The surface covered by this antibody Fv was a patch of strands and loops on a DUF2314 domain-containing protein from Rubritalea, where acidic side chains lay among aromatic and aliphatic ones. All structures here were modeled, so every effect on binding is a prediction rather than a measurement.

Target sequence: MSEEEKYPYATLENDGYELDLIEAENRQKQGFLEEPIPADDERFAVEEGDIVKLVFHYAKPFKVEGKSHSLEHMWAVVTNTDDGIIVGYLDNQPQYTKLLTPGQEINFHPEHIIAIWRGE

Starting antibody: VH: DVQLVESGGGLVQPGGSRKLSCAASGFTFSNAFMHWVRQAPEMGLEWVAYISASGKKTYYGDTVKGRFTISRDNPKNTLFLQMTSLRSEDTAMYYCARDGIEGGVYLFGMDYWGQGTSVTVSS VL: NIMLTQSPSSLAVSAGERVTMSCKSTQSRASSPNAENRLAWYQQKPGQSPKLLIYWVSYRYSGVPDRFTGSGSGTDFTLTINSVQPEDLAVYYCHQRDRPSTFGGGTKLEIK

The predicted pose of the binder on its target:
Amino acid sequence: MSEEEKYPYATLENDGYELDLIEAENRQKQGFLEEPIPADDERFAVEEGDIVKLVFHYAKPFKVEGKSHSLEHMWAVVTNTDDGIIVGYLDNQPQYTKLLTPGQEINFHPEHIIAIWRGE
Amino acid sequence: DVQLVESGGGLVQPGGSRKLSCAASGFTFSNAFMHWVRQAPEMGLEWVAYISASGKKTYYGDTVKGRFTISRDNPKNTLFLQMTSLRSEDTAMYYCARDGIEGGVYLFGMDYWGQGTSVTVSS
Amino acid sequence: NIMLTQSPSSLAVSAGERVTMSCKSTQSRASSPNAENRLAWYQQKPGQSPKLLIYWVSYRYSGVPDRFTGSGSGTDFTLTINSVQPEDLAVYYCHQRDRPSTFGGGTKLEIK
């Protein structure tokens, strides 16, 4: 049972960033989002080629003009959903880290998704 | 080494049909989005179609939409372009190309191209 | 759909000169976020298949000499060759990967 031994997501310790599993739901409850997060039946139904928004938390805050930035919302293009783990490629230039580049592979879970691009 | 080899071109009458193949090797074919790109004699490149890694999502250029179908057989590492209702304007060299993935980075660019297969639509 | 216009259509320069060529896209009604930033440059030498030079506006593909530089933002993008070499004789195409994707018309570079 070797598959249970490997945690598939980025961690602050190993990767310098992690994805927020529940921040979108917390922010929605607090009224901070302009748009509601997609329902679970939408988030669990994303397919290859879909474009989704994720929340990146960084281990080391990046300071700009005296303000610390440890969080970014960025888009990813879904490429694989086969193992219950979504694989996507970063579809943004990060502003507050040098740990990630456009096209970087990102593993995530449907509950990390805060938006799905509708093309409109 | 990544290789893409197109085949199935040749002479076709107007209104005819032709199916092109592209044999892929040297990479995990089922992880890559694939493209067809064509180039008429003495002309520039024209993007024709691309297909997602699973084959579930397809996109076409306006000049071929409704006439061409892109498909793939992942177990056989093969990309296809089914062409129907061919016109003289479809005369071109047809290339297959992959969306690049290098060191876990998706390039959003076509990093390997085949040598092409020629299709001539003429009476 | 994104439309790309390249200029000039052709130019001739001496070896060692700096060359700049332009790619302009239509105002974005893109079918995906950041599609304007999925801009790539390709080199096609006579009788050859195209080769990737630049992706995501400014990132050089593996093995591409550092004399090739991509830049730009929004709708205006540039490929620069800082010191042209004889082997750079080619047609250069820009491409935006969107749904659908499009190529520019190309810029032919000749070496005097």

Residues are numbered sequentially along each chain, not by an antibody scheme. Each round applied its swaps to the current lead, initially the starting antibody, and was judged against it.

Round 1 tried light-chain Arg38→Tyr in CDR-L1, where the arginine formed a salt bridge with the target's Asp91. Predicted affinity decreased sharply. The variant could not be placed reliably on the target, plausibly because a neutral ring cannot replace that charge pairing.

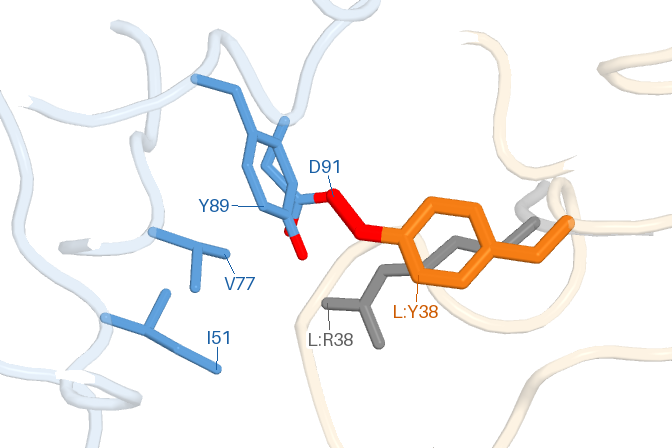
Light-chain Arg38→Tyr, with the old side chain in gray, the new one in orange, and target residues Ile51, Val77, Tyr89 and Asp91 in blue. The close-ups each come from a single predicted structure, whose polar contacts are dashed; the text follows the consensus of the predictions, so the two can differ.

Round 2 made the light-chain swaps Arg38→Thr/Tyr59→Thr. Besides the arginine's salt bridge, this involved a CDR-L2 tyrosine that hydrogen-bonded to target Gln93 and rested on Pro102. The variant was expected to be a much weaker binder. Its placement was again uncertain; losing the positive charge may have mattered, but the tyrosine's share could not be separated.

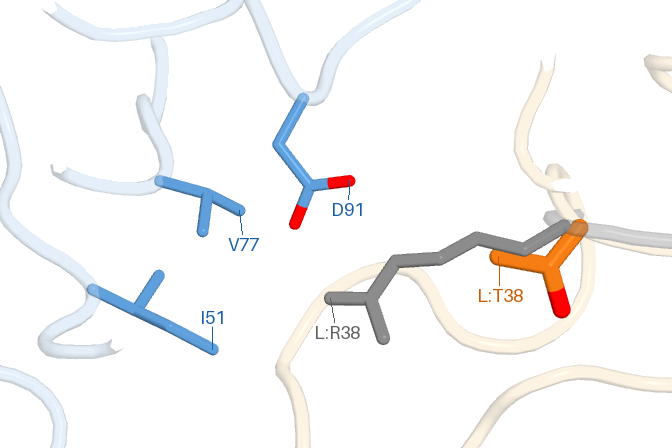
Light-chain Arg38→Thr with target Ile51, Val77 and Asp91.

In round 3, heavy-chain Ser54→Asp altered a CDR-H2 residue that hydrogen-bonded to target Glu48 through both backbone and side chain. Predicted affinity fell. No dependable binding geometry emerged, and repulsion between the two carboxylates was a likely cause.

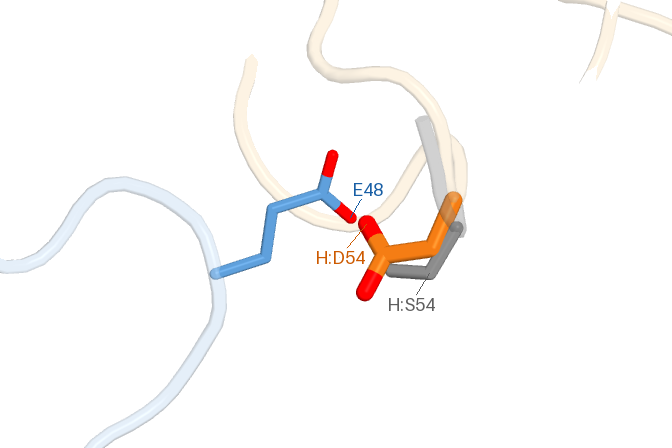
Heavy-chain Ser54→Asp with target Glu48.

Round 4 moved next door with heavy-chain Ala53→Leu, where alanine offered target Glu48 a backbone hydrogen bond. Predicted affinity increased, and this became the current lead. Leucine kept the bond and reached target Thr79, probably covering surface that a methyl group could not. Nearby, heavy-chain Phe33 shifted from target Glu48 to Tyr89, and heavy-chain Lys57 lost its salt bridge to target Asp50.

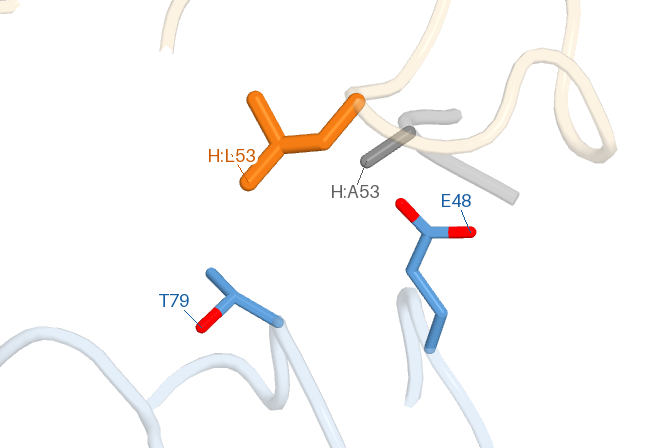
Heavy-chain Ala53→Leu with target Glu48 and Thr79.

Round 5 combined light-chain Asn34→Phe/Arg97→Ile. The asparagine hydrogen-bonded to target Asn92 and the backbone of Asp91, while the arginine only grazed target Tyr89. A large decrease in affinity was predicted. Phenylalanine lay against target Trp75, Asp91 and Asn92, and isoleucine made no lasting contact. Trading hydrogen bonds for nonpolar contact may have been costly, though neither swap was tested alone.

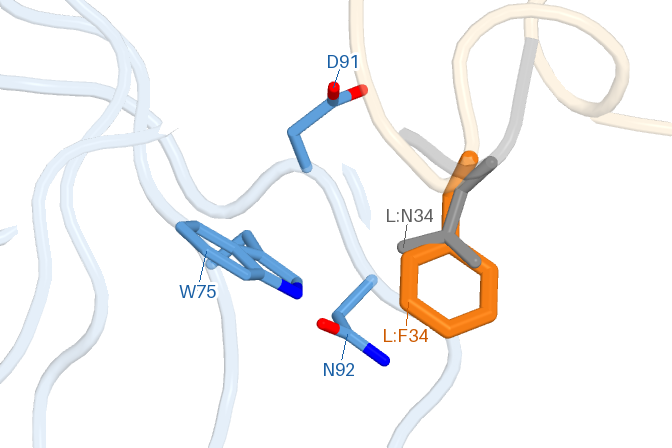
Light-chain Asn34→Phe with target Trp75, Asp91 and Asn92.

Round 6 tested heavy-chain Ser52→Arg, at a serine that nestled against target Glu48 and hydrogen-bonded to it. The result was expected to bind far more weakly. The model gave no trustworthy arrangement for the complex. Although arginine complements glutamate in charge, it was probably too long for this close approach.

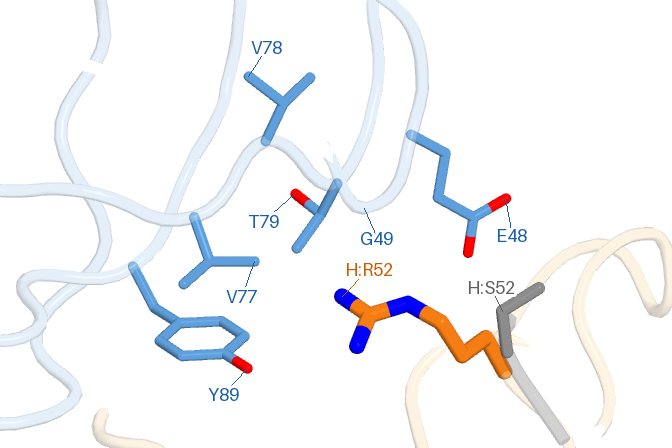
Heavy-chain Ser52→Arg with target Glu48, Gly49, Val77, Thr79 and Tyr89.

Heavy-chain Phe33→Asn/Leu53→Phe followed in round 7. The phenylalanine had leaned on target Tyr89, and the leucine had touched Thr79 while bonding to Glu48 through its backbone. Predicted affinity was essentially unchanged, and the current lead stayed. Asparagine made no persistent contact, while the new ring met target Glu48 and Thr79 without the backbone bond. A gain and a loss may have canceled, or both swaps may have been neutral.

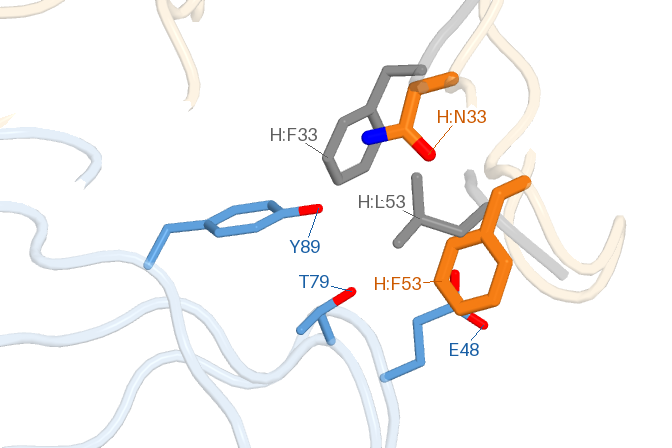
Heavy-chain Phe33→Asn/Leu53→Phe with target Glu48, Thr79 and Tyr89.

Round 8 introduced light-chain Ser32→Trp, where serine just brushed target Ile51 and Trp117. Predicted affinity dropped steeply. Tryptophan contacted target Ile51, Trp75, Asp91 and Trp117, but heavy-chain Lys57 lost its salt bridge to target Glu47, and heavy-chain Phe33 left Tyr89. The bulky ring may have pushed the whole antibody into a poorer fit.

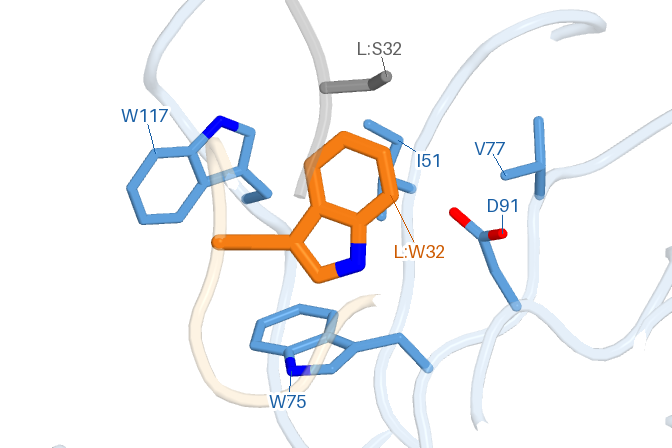
Light-chain Ser32→Trp with target Ile51, Trp75, Asp91 and Trp117, the old binder overlaid on the new pose.

In round 9, heavy-chain Val105→Leu lengthened a CDR-H3 side chain lying against target Thr101, Gly103 and Gln104. This was expected to be a weaker binder. Leucine touched the same residues, while neighboring heavy-chain Tyr106 lost contact with target Glu105. Valine's compact, β-branched shape perhaps supported the loop better.

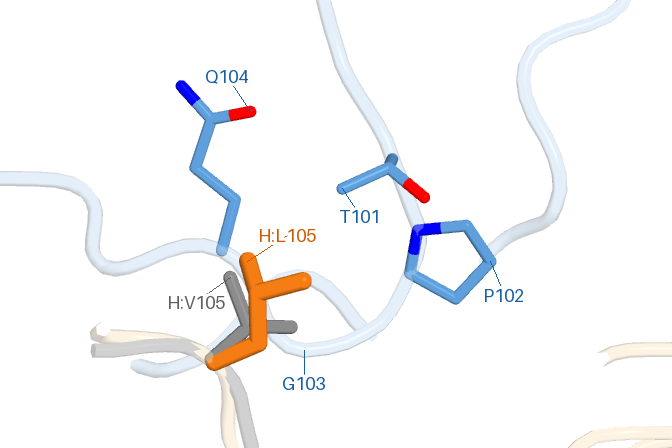
Heavy-chain Val105→Leu with target Thr101, Pro102, Gly103 and Gln104.

Round 10 paired light-chain Pro33→Gly/Asn34→Phe. The proline sat against target Ile51, Trp75 and Trp117, and the asparagine bonded to Asp91 and Asn92. Predicted affinity decreased greatly. Glycine made a backbone hydrogen bond to target Asn92 but gave up the hydrophobic contacts, and phenylalanine touched only Trp75. Lost packing, lost asparagine bonds and a floppier loop could all have contributed.

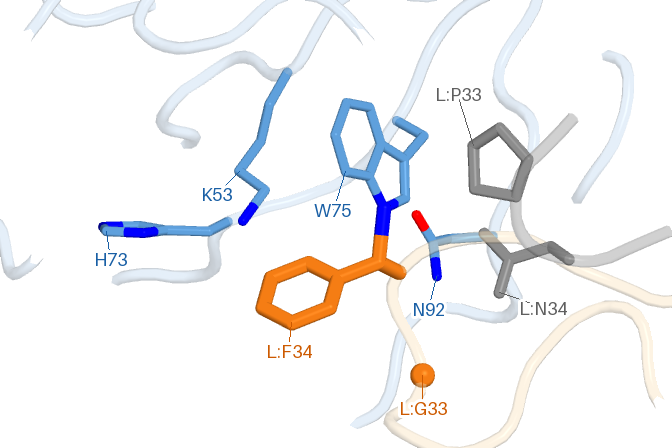
Light-chain Pro33→Gly/Asn34→Phe with target Lys53, His73, Trp75 and Asn92, the old binder overlaid on the new pose.

Round 11 joined heavy-chain Leu53→Arg with light-chain Arg38→Phe, replacing partners of target Glu48 and Thr79 on one side and Asp91 on the other. A much weaker binder was predicted. The complex could not be modeled with assurance. Removal of the Asp91 salt bridge might suffice as an explanation, leaving the effect of heavy-chain Arg53 unknown.

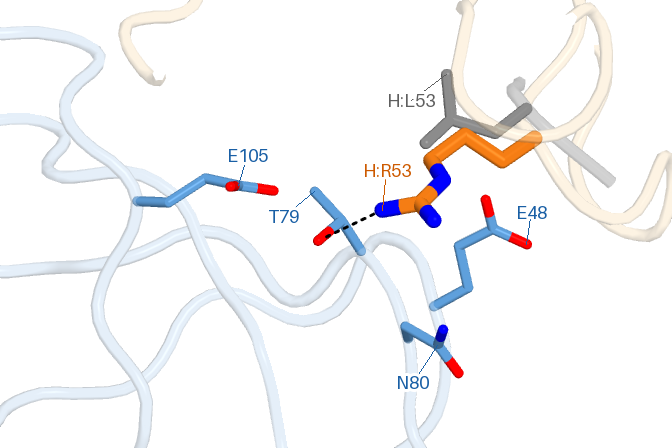
Heavy-chain Leu53→Arg with target Glu48, Thr79, Asn80 and Glu105.

Round 12 brought together heavy-chain Lys57→Arg and light-chain Pro33→Trp. The lysine formed a salt bridge with target Glu47, and the proline lay on Ile51, Trp75 and Trp117. Predicted affinity fell a long way. With no settled binding mode, the cause remained uncertain, although crowding by tryptophan seemed likelier than harm from the charge-preserving swap.

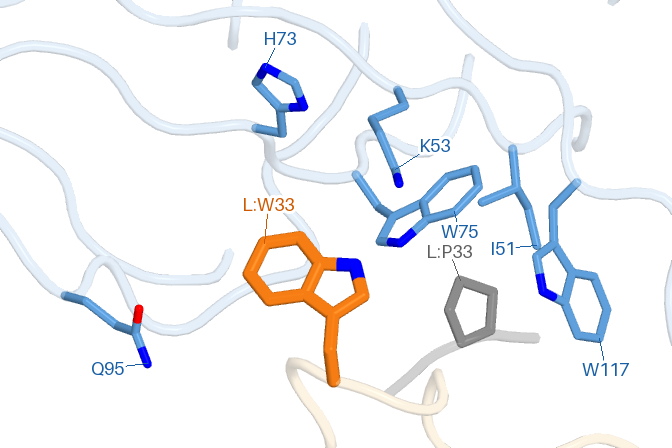
Light-chain Pro33→Trp with target Ile51, Trp75 and Trp117, the variant overlaid on the earlier design's pose.

Round 13 made the heavy-chain swaps Asn31→Ser/Tyr106→His. The asparagine had no regular target partner; the tyrosine contacted target Tyr89, Gly103 and Glu105 and bonded backbone to backbone with Gly103. The variant was expected to be a stronger binder and became the current lead. Histidine preserved those interactions and added a hydrogen bond to Glu105, while serine stayed out of contact. The smaller polar ring was the likelier contributor, though it was not tested separately.

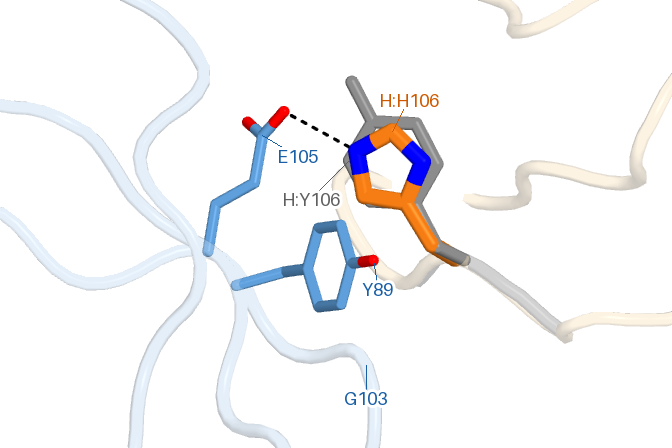
Heavy-chain Tyr106→His with target Tyr89, Gly103 and Glu105.

Round 14 coupled heavy-chain Phe108→Leu with light-chain Ser31→Thr. The phenylalanine rested on target Tyr89 and Gly103, and the serine skimmed Ile51 and Trp117. Predicted affinity rose, so both swaps entered the current lead. Leucine kept only the Tyr89 contact, threonine lightly touched Trp117, and light-chain Tyr59 regained target Pro102. These small shifts did not clearly explain the gain or which swap produced it.

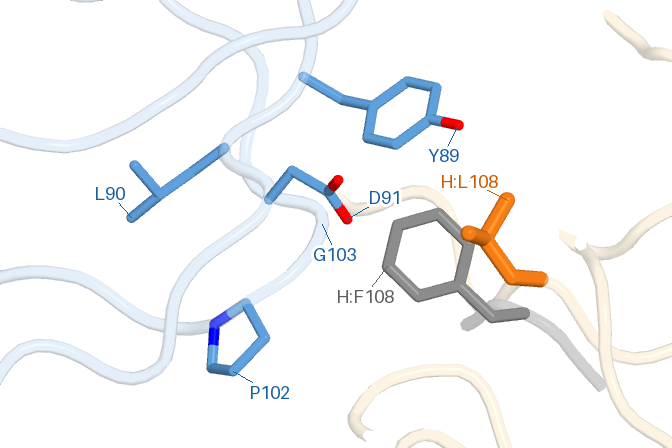
Heavy-chain Phe108→Leu with target Tyr89, Leu90, Asp91, Pro102 and Gly103.

Round 15 revisited that site with heavy-chain Leu108→Tyr, the leucine having rested on target Tyr89. Affinity was predicted to decrease. Tyrosine kept the contact and added hydrogen bonds to target Asp91 and the Leu90 backbone. Those bonds may not have repaid the cost of accommodating a larger ring and stripping water from its hydroxyl.

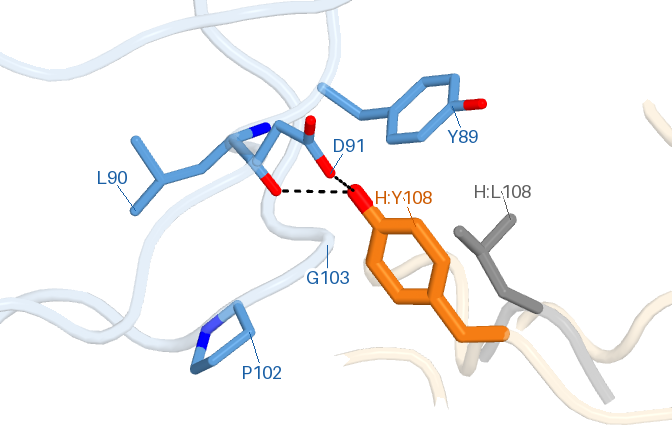
Heavy-chain Leu108→Tyr with target Tyr89, Leu90, Asp91, Pro102 and Gly103.

In round 16, heavy-chain Ser54→Glu replaced the serine whose backbone and hydroxyl both held target Glu48. The variant was expected to be a far weaker binder. Glutamate retained the backbone bond and pressed against Glu48, but the side-chain bond vanished. As with aspartate, like charges probably clashed.

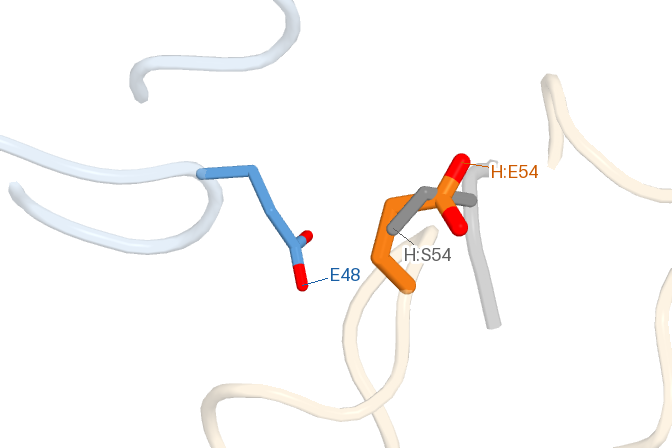
Heavy-chain Ser54→Glu with target Glu48.

Round 17 tried heavy-chain His106→Met with light-chain Ser32→Val. The histidine contacted target Tyr89, Gly103 and Glu105, hydrogen-bonding to the latter two, while the serine lay at the edge of Ile51 and Trp117. Predicted affinity declined. Methionine kept its hold on Tyr89 and Gly103 but lost Glu105, and valine settled against Ile51. This fitted a useful role for histidine's side-chain bond, although valine could also have been responsible.

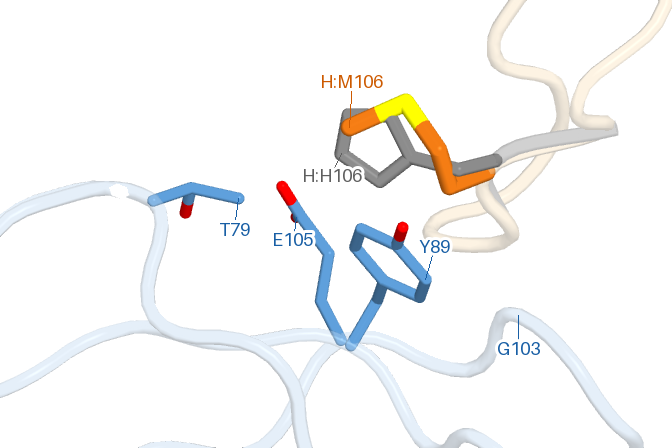
Heavy-chain His106→Met with target Thr79, Tyr89, Gly103 and Glu105.

The best design overall came from round 14 and carried heavy-chain Asn31→Ser/Ala53→Leu/Tyr106→His/Phe108→Leu with light-chain Ser31→Thr. Its interface was modeled with confidence, and it was expected to be a much stronger binder than the starting antibody.

Final antibody: VH: DVQLVESGGGLVQPGGSRKLSCAASGFTFSSAFMHWVRQAPEMGLEWVAYISLSGKKTYYGDTVKGRFTISRDNPKNTLFLQMTSLRSEDTAMYYCARDGIEGGVHLLGMDYWGQGTSVTVSS VL: NIMLTQSPSSLAVSAGERVTMSCKSTQSRATSPNAENRLAWYQQKPGQSPKLLIYWVSYRYSGVPDRFTGSGSGTDFTLTINSVQPEDLAVYYCHQRDRPSTFGGGTKLEIK

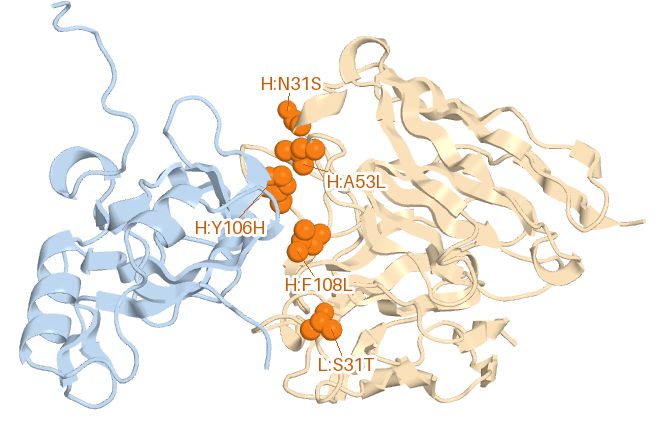
The whole final complex, with the target in pale blue, the binder in pale orange, and side chains that differ from the start as orange spheres.

Taken together, the predictions favored well-fitted polar partners for the target's acids: small hydroxyl side chains at heavy-chain 52 and 54 for Glu48, and arginine at light-chain 38 for Asp91. With less direct evidence, they supported keeping lysine at heavy-chain 57 for Glu47, asparagine at light-chain 34 for Asp91 and Asn92, and histidine at heavy-chain 106 for Glu105. Nonpolar contacts were best served by moderate size: leucine at heavy-chain 53, valine at heavy-chain 105 beside the backbone pairing with target Gly103 and Glu105, leucine at heavy-chain 108 against Tyr89, and proline at light-chain 33 against Ile51, Trp75 and Trp117.

The predictions disfavored acids or a long arginine at the serines gripping target Glu48, loss of the Asp91 salt bridge, and designs with large aromatics at light-chain 32 to 34. Extra contacts alone were no guarantee of higher predicted affinity.